The surface of anthranilate synthase covered by this antibody Fv is a patch of strands and adjoining loops, where exposed hydrophobic side chains lie beside charged residues and accessible backbone.

Target sequence: MRAFEGTAILGVCLGHQAINLAYGGTINRTAPVHGKASEIFHDGRGIFRGLQSPLKGGRYHSLAVEDLAPPLRITATTSDGVVMGVRHRSLPVEGVQFHPESVLTPEGKRLIANWLEGLGR

Starting heavy and light variable domains: VH: QVQLVQSGAEVKKPGASVKLSCKASGFNFSRRIMSWVRQAPGQGLEWMGEILAIVDYINYAQKFQGRVTITADTSTSTAYMELSSLRSEDTAVYYCARTRRIRRDSDSDRYNIYLDSWGQGTLVTVSS VL: DIQMTQSPSSLSASVGDKVTITCHASQGISNLLAWYQQKPGKAPKPLIYAADNLQSGVPSRFSGGGSGADYTLTISSLQPEDFATYYCQQSKSYPWTFGQGTKVEIK

A model of the two together, with the target as the first chain:
């Protein structure tokens, strides 16, 4: 992780979980989701700016963030509180549990565009 | 056991504001959507808006946009609703309620939304 | 906004009667409908979600039906405690809207 301290990072699915682990959080098993869309409620900031809330996000996972690492904040959840996104409070590090690249995520290209625009700053 | 306990009745003059509270217990407050609904005397129910506190998601019914402010304090598990520029037609019982979103079928993209737990209601009377 | 219209506005029935309340949406709502019971001076209580799913703890004499734009709530054998006003609610699109209510009186 020290090799990436000056690097912008967007973690997707496993990468989202890895960000939480690297900063001292935990992951645990959740009810498995195999190729289904969920409504993803989000904070409308960062990668989510200008996107509708909720948005549909494709999910393919059996693990999820359990204890959030202290330097991270939750940026997205399902309506029943499963963590779907995190952002570092000060570093350009974000993660999402859902798949922006999936056909089940119609706003996914816009989310990626928001990420890339943030790097140009 | 889920409980939603609302603040007491209020009497206000036209033009004033009111801020109501709704203290939640028995569930993870910050991770559940909370709604505000009102009912004028002898009238039906009117959805005003909702909040999901953990991500600062807020959605208002267009009718109330600009007059209503919905907030939450996660440290006290309390939702708030403030209604400004009060008129006599704002006289109503105001309810907070927990919103449930549930899929009917495993392959459905559609969520059924309903209010599964309600506070006891707060009467706001607006009179000169 | 999706308008919800209930029929009848009120009815009187005897204990043991079958009661049917209808709810008409101004457009199809794909079974995204809930029913609530409200007794005088009390908050509404959910009865049915997704048009025909009974909420936990609700007696089996209550049932929901319908599709498209037209839905029903049925009480198969009216009991004294069913004296209340009933509301339907759509969740197809924001804002969530309710029917004007149906008052059921026991005769």
């Amino acid at each position: 992780m020290r090799a990436f301290e000056g690097t912008a990072i967007l973690g997707v699915c496993l990468g989202h979980q890895a960000i939480n682990l690297a900063y001292g959080g935990t992951i645990n098993r959740t009810a498995p989701v195999h190729g289904k869309a969920s409504e993803i409620f989000h904070d409308g900031r960062g990668i989510f700016r200008g996107l509708q809330s909720p948005l549909k996000g494709g999910r393919y996972h059996s693990l999820a963030v359990e204890d959030l690492a202290p330097p991270l904040r939750i940026t997205a959840t399902t309506s029943d509180g499963v963590v779907m996104g995190v952002r570092h409070r000060s570093l350009p590090v974000e993660g999402v549990q859902f798949h922006p690249e999936s056909v089940l995520t119609p706003e996914g290209k816009r989310l990626i565009a928001n990420w890339l625009e943030g790097l140009g700053r | 056991q889920v409980q939603l306990v609302q603040s007491g009745a209020e009497v206000k003059k036209p033009g004033a504001s009111v801020k109501l509270s709704c203290k939640a217990s028995g569930f993870n407050f910050s991770r559940r959507i909370m709604s505000w609904v009102r009912q004028a005397p002898g009238q039906g129910l009117e959805w005003m808006g909702e909040i999901l506190a953990i991500v600062d998601y807020i959605n208002y019914a267009q009718k109330f946009q600009g007059r209503v402010t919905i907030t939450a304090d996660t440290s006290t598990s309390t939702a708030y609703m403030e209604l400004s520029s009060l008129r006599s037609e704002d006289t109503a019982v105001y309810y907070c309620a927990r919103t449930r979103r549930i899929r009917r079928d495993s392959d459905s993209d559609r969520y059924n939304i309903y209010l599964d737990s309600w506070g006891q209601g707060t009467l706001v009377t607006v009179s000169s | 906004d999706i308008q919800m219209t209930q029929s009848p506005s009120s009815l009187s029935a005897s204990v043991g009667d079958k009661v049917t309340i209808t709810c008409h949406a101004s457009q199809g709502i794909s079974n995204l409908l809930a029913w609530y019971q409200q007794k005088p001076g009390k908050a509404p209580k959910p009865l049915i979600y997704a048009a025909d799913n009974l909420q936990s703890g609700v007696p089996s004499r209550f049932s929901g039906g319908g599709s498209g734009a037209d839905y029903t709530l049925t009480i198969s054998s009216l009991q004294p405690e069913d004296f209340a006003t009933y509301y339907c609610q759509q969740s197809k699109s924001y804002p969530w809207t309710f029917g004007q209510g149906t008052k059921v009186e026991i005769k």

Numbering is sequential along each chain. Antibody residues are marked heavy or light; all others belong to the target. Every structure and outcome here was computed, not measured. Each variant was built on, and compared with, the best design so far, called the template.

## Heavy Arg31Asn, Tyr57Gly and Ser106Lys

Together, these edits were predicted to weaken binding. Heavy Arg31 (CDR-H1) had hydrogen-bonded to the Gly81 backbone, heavy Tyr57 (CDR-H2) had rested against Phe41 and Ser53, and the backbone of heavy Ser106 (CDR-H3) had bonded to Lys36. The variant could not be placed reliably, so the cause was unclear, although glycine offers no ring to cover Phe41. The starting design remained the template.

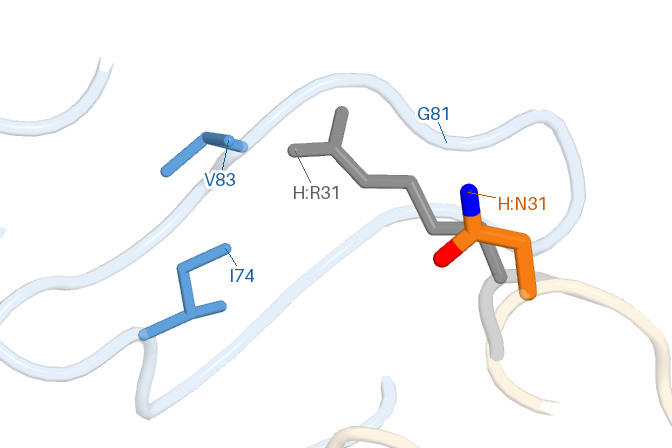
Heavy Arg31Asn near Ile74, Gly81 and Val83, with the old side chain gray, the new one orange and target residues blue. These views use one predicted model apiece and draw its polar contacts as dashes; some don't hold up in repeat predictions, and the text doesn't count them.

## Heavy Tyr111Leu

This CDR-H3 variant ranked worse and was dropped. The tyrosine had lain against Glu39 and hydrogen-bonded to its backbone. Leucine gave no dependable model, suggesting that the ring, the hydrogen bond or both mattered.

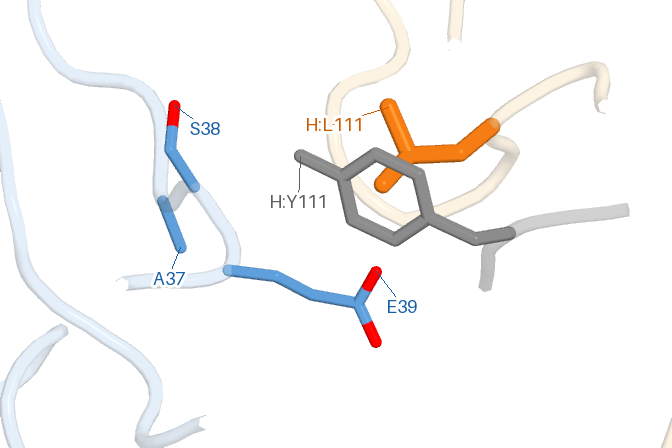
Heavy Tyr111Leu near Ala37, Ser38 and Glu39.

## Heavy Tyr57Trp

The modelled interface improved with this edit. Tryptophan kept the contacts with Phe41 and Ser53, reached Pro54 and gained a hydrogen bond to the Ser53 backbone. Its larger ring system probably covered more surface while supplying a well-placed NH donor. This variant became the template.

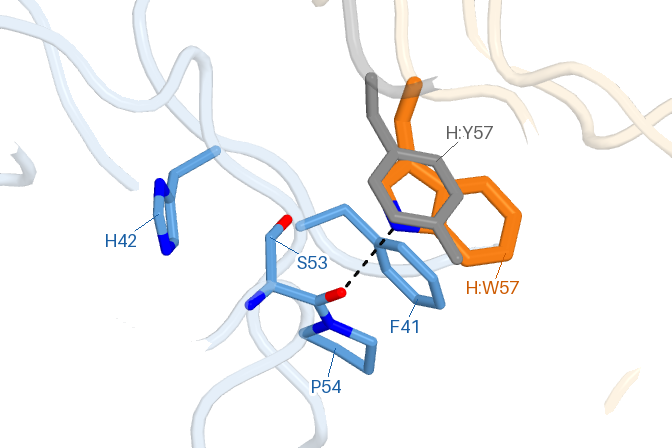
Heavy Tyr57Trp beside Phe41, Ser53 and Pro54.

## Heavy Val55Ile, Ser106Glu and Tyr111Phe

This combination was predicted to destabilize the complex severely and was discarded. Heavy Val55 (CDR-H2) had nestled among Phe41, His42, Thr75 and Ala76, while heavy Ser106 had no steady contact in this template. Phenylalanine removed the hydroxyl of heavy Tyr111 beside Glu39, but without a trustworthy pose no single edit could be blamed.

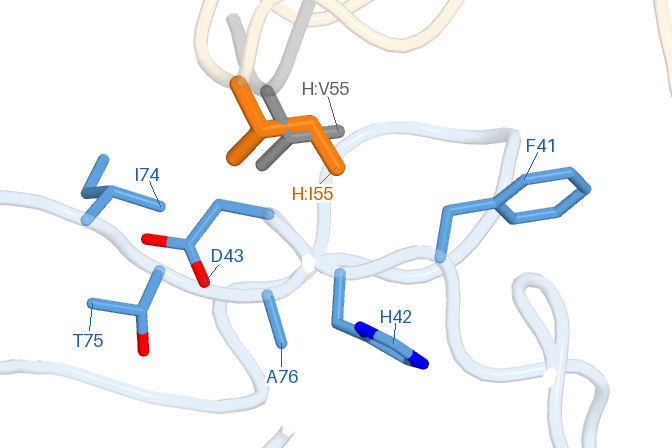
Heavy Val55Ile near Phe41, His42, Thr75 and Ala76.

## Heavy Val55Ile

Alone, this edit left the ranking about the same, and the template stood. Isoleucine still touched Phe41, His42 and Thr75, gaining Asp43 and Ile74 but leaving Ala76. Elsewhere, heavy Arg103 (CDR-H3) lost its hydrogen bond to Ser38. The site evidently had room for an extra carbon, so this edit by itself did not account for the previous result.

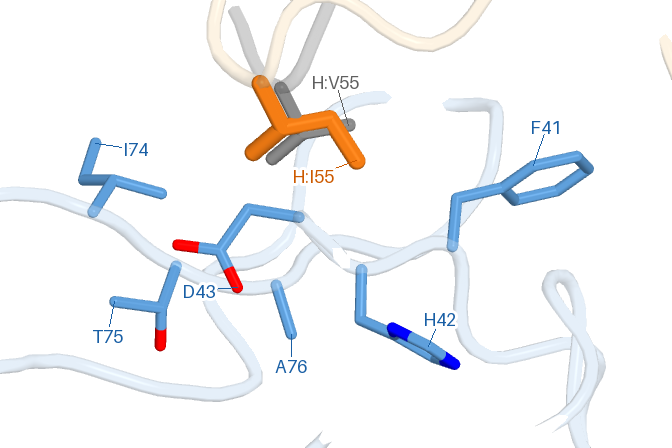
Heavy Val55Ile among Phe41, His42, Asp43, Ile74 and Thr75.

## Heavy Arg101His

Predicted binding was essentially unchanged by this CDR-H3 edit. In this template, the arginine touched only Ser79. Histidine kept that contact and added a hydrogen bond to Glu39, but the extra bond brought no clear benefit, and the edit was not retained.

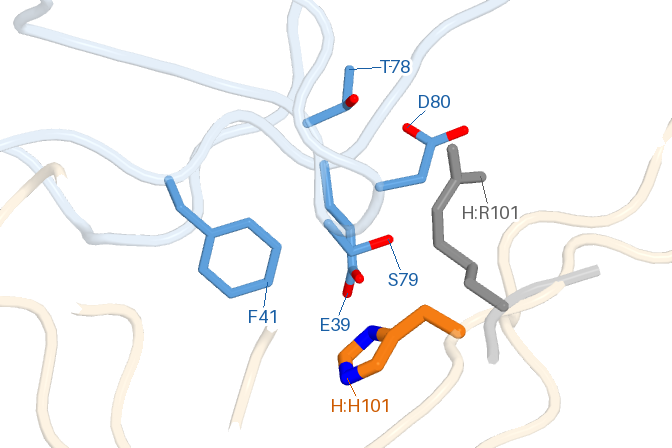
Heavy Arg101His near Glu39, Phe41 and Ser79.

## Heavy Arg101Leu, Arg103Lys and Tyr111Thr

These CDR-H3 edits ranked far worse and were set aside. Heavy Arg101 had touched Ser79, heavy Arg103 had leaned on Lys36 while hydrogen-bonding to Ser38 and the Ala37 backbone, and heavy Tyr111 had held Glu39. No credible pose emerged. Lysine keeps arginine's charge but lacks its branched set of donors, and threonine is much shorter than tyrosine, so the loop may have lost its grip on this strand.

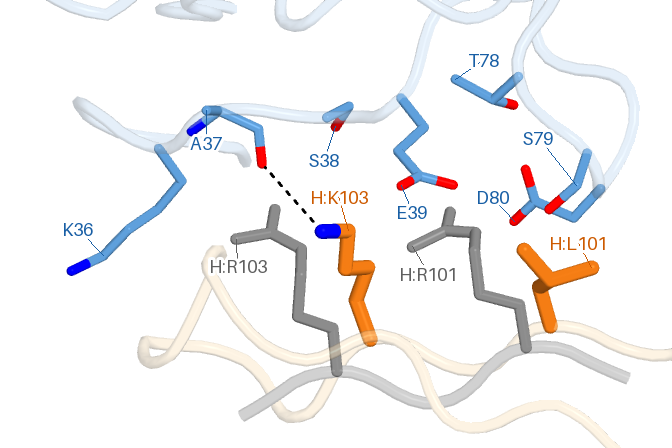
Heavy Arg103Lys and Arg101Leu near Lys36, Ala37, Ser38, Glu39 and Ser79.

## Heavy Val55Ile, Arg101His, Tyr111Phe and Ile113Val

This set was predicted to boost binding and became the template. Heavy Ile55 traded Ala76 for Ile74. Heavy His101 hydrogen-bonded to Glu39 and touched Phe41 as well as Ser79. Heavy Phe111 gave up the backbone hydrogen bond but lay against both Ser38 and Glu39, suggesting that the ring mattered more than the hydroxyl. Heavy position 113, in CDR-H3, made no steady contact before or after. The gain belonged to the combination, even though two of its edits had been neutral alone.

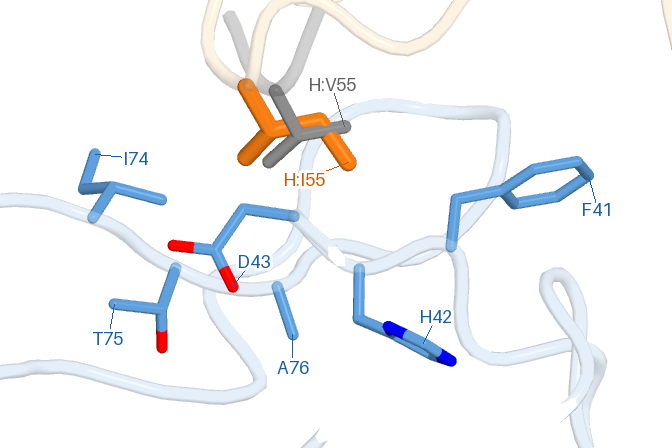
Heavy Val55Ile beside Phe41, His42, Ile74 and Thr75.

## Heavy His101Arg

Restoring arginine was predicted to diminish binding, so histidine stayed. Arginine kept the Phe41 and Ser79 contacts and replaced the hydrogen bond to Glu39 with a salt bridge, which does not explain the decline. Exposed salt bridges often gain little, because both charges must shed water. Since the two residues had tied earlier, the preference for histidine seemed to depend on the accompanying edits.

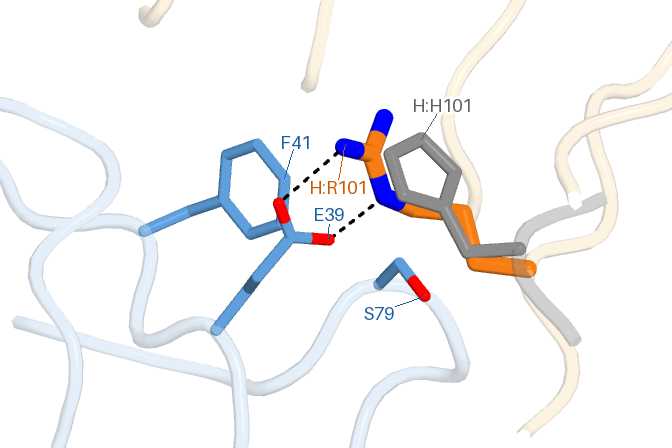
Heavy His101Arg beside Glu39, Phe41 and Ser79.

## Heavy Ile54Thr and Ile55Val, light Ser93Glu

The modelled interface deteriorated sharply, and the template was kept. Heavy Ile54 (CDR-H2) and Ile55 had both met Ile74, the latter also touching Phe41, His42 and Thr75. Light Ser93 (CDR-L3) had no steady contact. The new pose was too uncertain to read. Valine had been tolerated before, so a polar threonine facing Ile74 was a plausible but unproven cause.

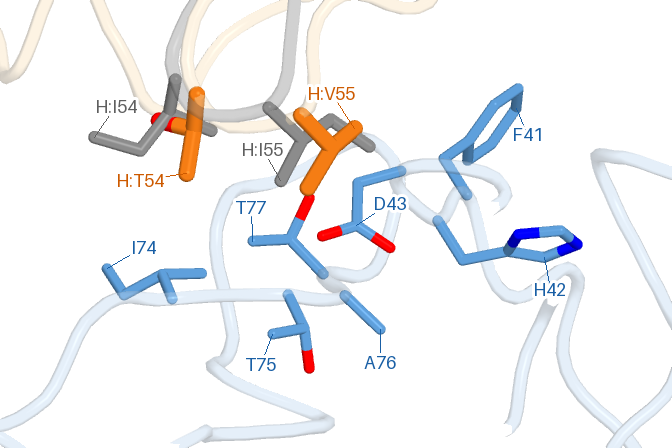
Heavy Ile55Val and Ile54Thr near Phe41, His42, Ile74 and Thr75.

## Heavy Ile33Trp, Ile55Gln and Phe111Met

A large loss of binding was predicted for this variant, which went no further. Heavy Ile33 (CDR-H1) had fitted against Phe41 and Ser79, heavy Ile55 between Phe41 and Ile74, and heavy Phe111 along Ser38 and Glu39. With no reliable placement, the crowding from tryptophan, the polarity of glutamine and the missing ring all remained possible explanations.

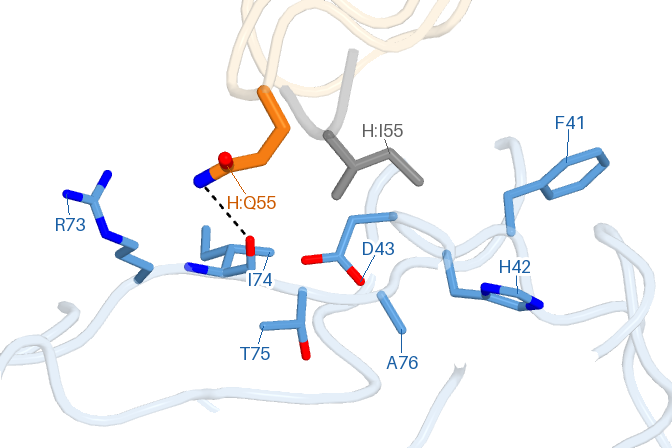
Heavy Ile55Gln near Phe41, His42, Ile74 and Thr75.

## Heavy Arg31Tyr, Ile55Val, Trp57Tyr and Phe111Tyr

This variant ranked worse and was not adopted. Heavy Tyr31 touched Ile74, Thr77 and Gly81 but lost arginine's hydrogen bonds to the Gly81 backbone, and heavy Tyr57 lost tryptophan's bonds to Ser53. Heavy Val55 added Asp43 and Ala76, while heavy Tyr111 simply matched phenylalanine's contacts. Elsewhere, heavy Arg32 left Asp80, heavy Ile33 left Ser79 and heavy Arg103 no longer rested on Lys36. The new packing apparently could not offset these losses.

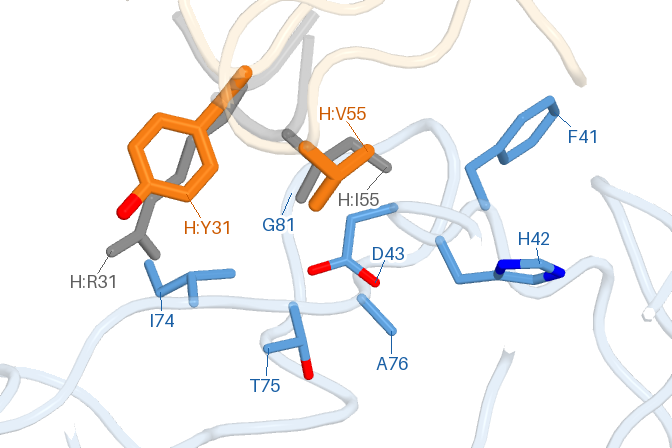
Heavy Ile55Val and Arg31Tyr near Phe41, Ile74, Ala76 and Gly81.

## Light Gln55Glu

This CDR-L2 edit made no appreciable difference to the ranking and was not kept. Neither glutamine nor glutamate steadily touched the target. A salt bridge between heavy Asp109 (CDR-H3) and Lys56 disappeared without evident cost.

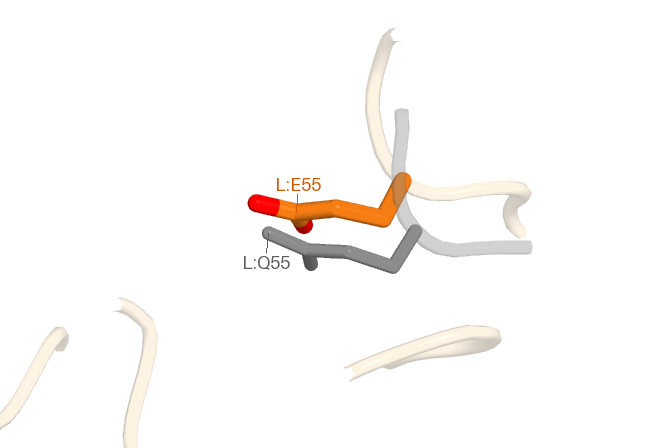
Light Gln55Glu, with no target residue close enough to be drawn.

## Heavy Arg31Tyr, Ile54Phe and Phe111His

These edits were predicted to weaken binding greatly, leaving the template in place. The original residues had engaged Gly81, Ile74 and the Ser38–Glu39 stretch, respectively, and the variant found no convincing pose. Tyrosine at heavy position 31 had still allowed one earlier, so suspicion fell more on the bulky phenylalanine or the smaller, more polar histidine.

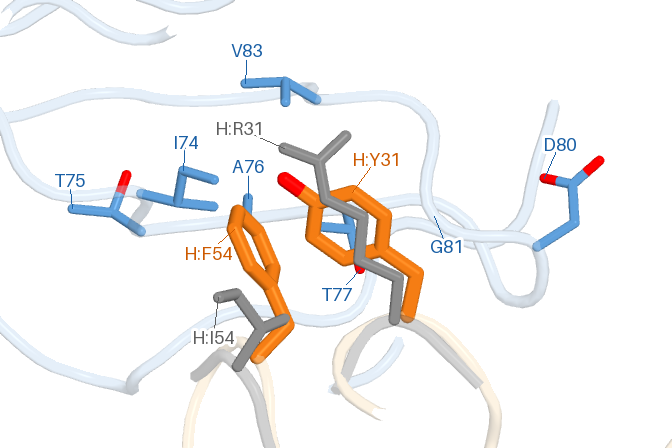
Heavy Arg31Tyr and Ile54Phe, laid onto the template's pose, near Ile74, Thr77 and Gly81.

## Heavy Ile102Val, light Gln55Glu and Lys92Glu

This trio was predicted to stabilize the complex and became the template. None of the positions, in CDR-H3, CDR-L2 and CDR-L3 respectively, touched the target steadily before or after, and heavy Asp109 again lost its salt bridge to Lys56. The contacts therefore did not explain the gain. Loop shape or the added negative charge may have contributed.

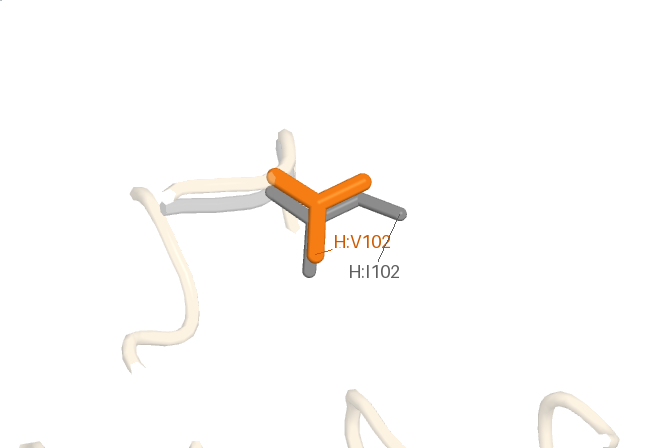
Heavy Ile102Val, with no target residue near enough to appear.

## Heavy His101Tyr, Arg103Leu, Ser106Gln and Phe111Gln

With these CDR-H3 edits, the modelled interface deteriorated markedly, and the variant was rejected. Heavy His101 had bonded to Glu39, heavy Arg103 to Ala37 and Ser38, and heavy Ser106 to Lys36, while heavy Phe111 had covered Ser38 and Glu39. Leucine removed a positive charge lying near Lys36 and Arg59, but also arginine's donors. No pose was dependable, perhaps because so much of the loop changed at once.

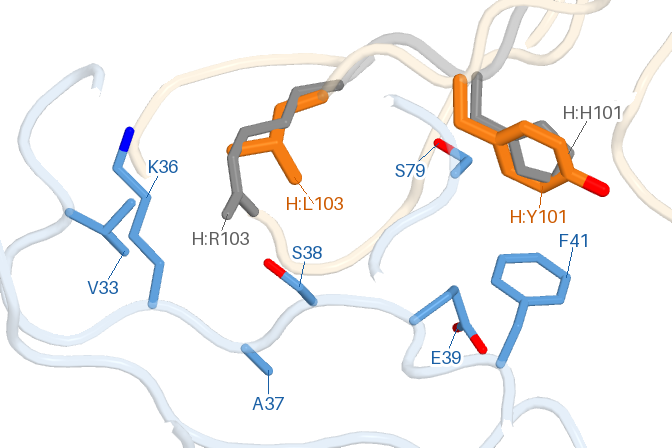
Heavy His101Tyr and Arg103Leu near Lys36, Ala37, Ser38, Glu39 and Phe41.

## What the target favors

The best design carried heavy Val55Ile, Tyr57Trp, Arg101His, Ile102Val, Tyr111Phe and Ile113Val, with light Gln55Glu and Lys92Glu. It ranked far better than the start, and its interface was predicted with moderate confidence.

Final sequences: VH: QVQLVQSGAEVKKPGASVKLSCKASGFNFSRRIMSWVRQAPGQGLEWMGEILAIIDWINYAQKFQGRVTITADTSTSTAYMELSSLRSEDTAVYYCARTRHVRRDSDSDRFNVYLDSWGQGTLVTVSS VL: DIQMTQSPSSLSASVGDKVTITCHASQGISNLLAWYQQKPGKAPKPLIYAADNLESGVPSRFSGGGSGADYTLTISSLQPEDFATYYCQQSESYPWTFGQGTKVEIK

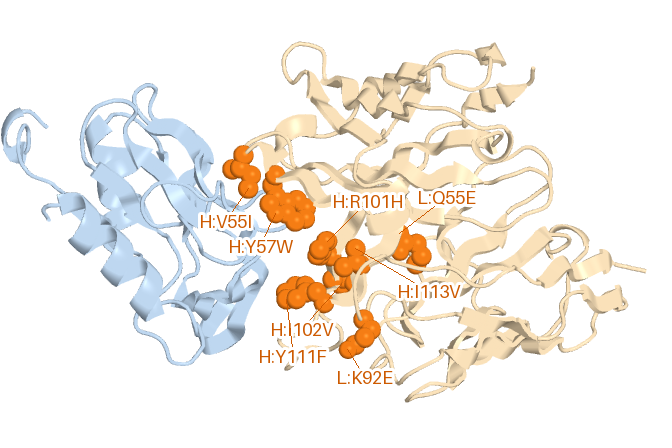
The final complex, with the target pale blue, the antibody pale orange and side chains that differ from the start as orange spheres.

The predictions favored a heavy-chain interface centered on Phe41 and Ile74, covered by aliphatic residues at heavy positions 33, 52, 54 and 55. Tryptophan at heavy position 57, combining a broad ring with hydrogen bonding to Ser53, was the only edit to improve the ranking by itself.

Along the strand from Lys36 to Glu39, the models favored histidine at heavy position 101, in the final context, and phenylalanine or tyrosine at heavy position 111. They also retained heavy Ser106, bonded through its backbone to Lys36, and heavy Arg31 and Arg103, which hydrogen-bonded to the target backbone at Gly81 and Ala37.

The predictions argued against leucine at heavy position 111 and, less directly, against other small or non-aromatic residues there. Polar or bulky replacements in the aliphatic cluster and loss of either backbone-binding arginine also fared poorly, though only in combinations. An added salt bridge or hydrogen bond was, by itself, no guarantee of stronger predicted binding.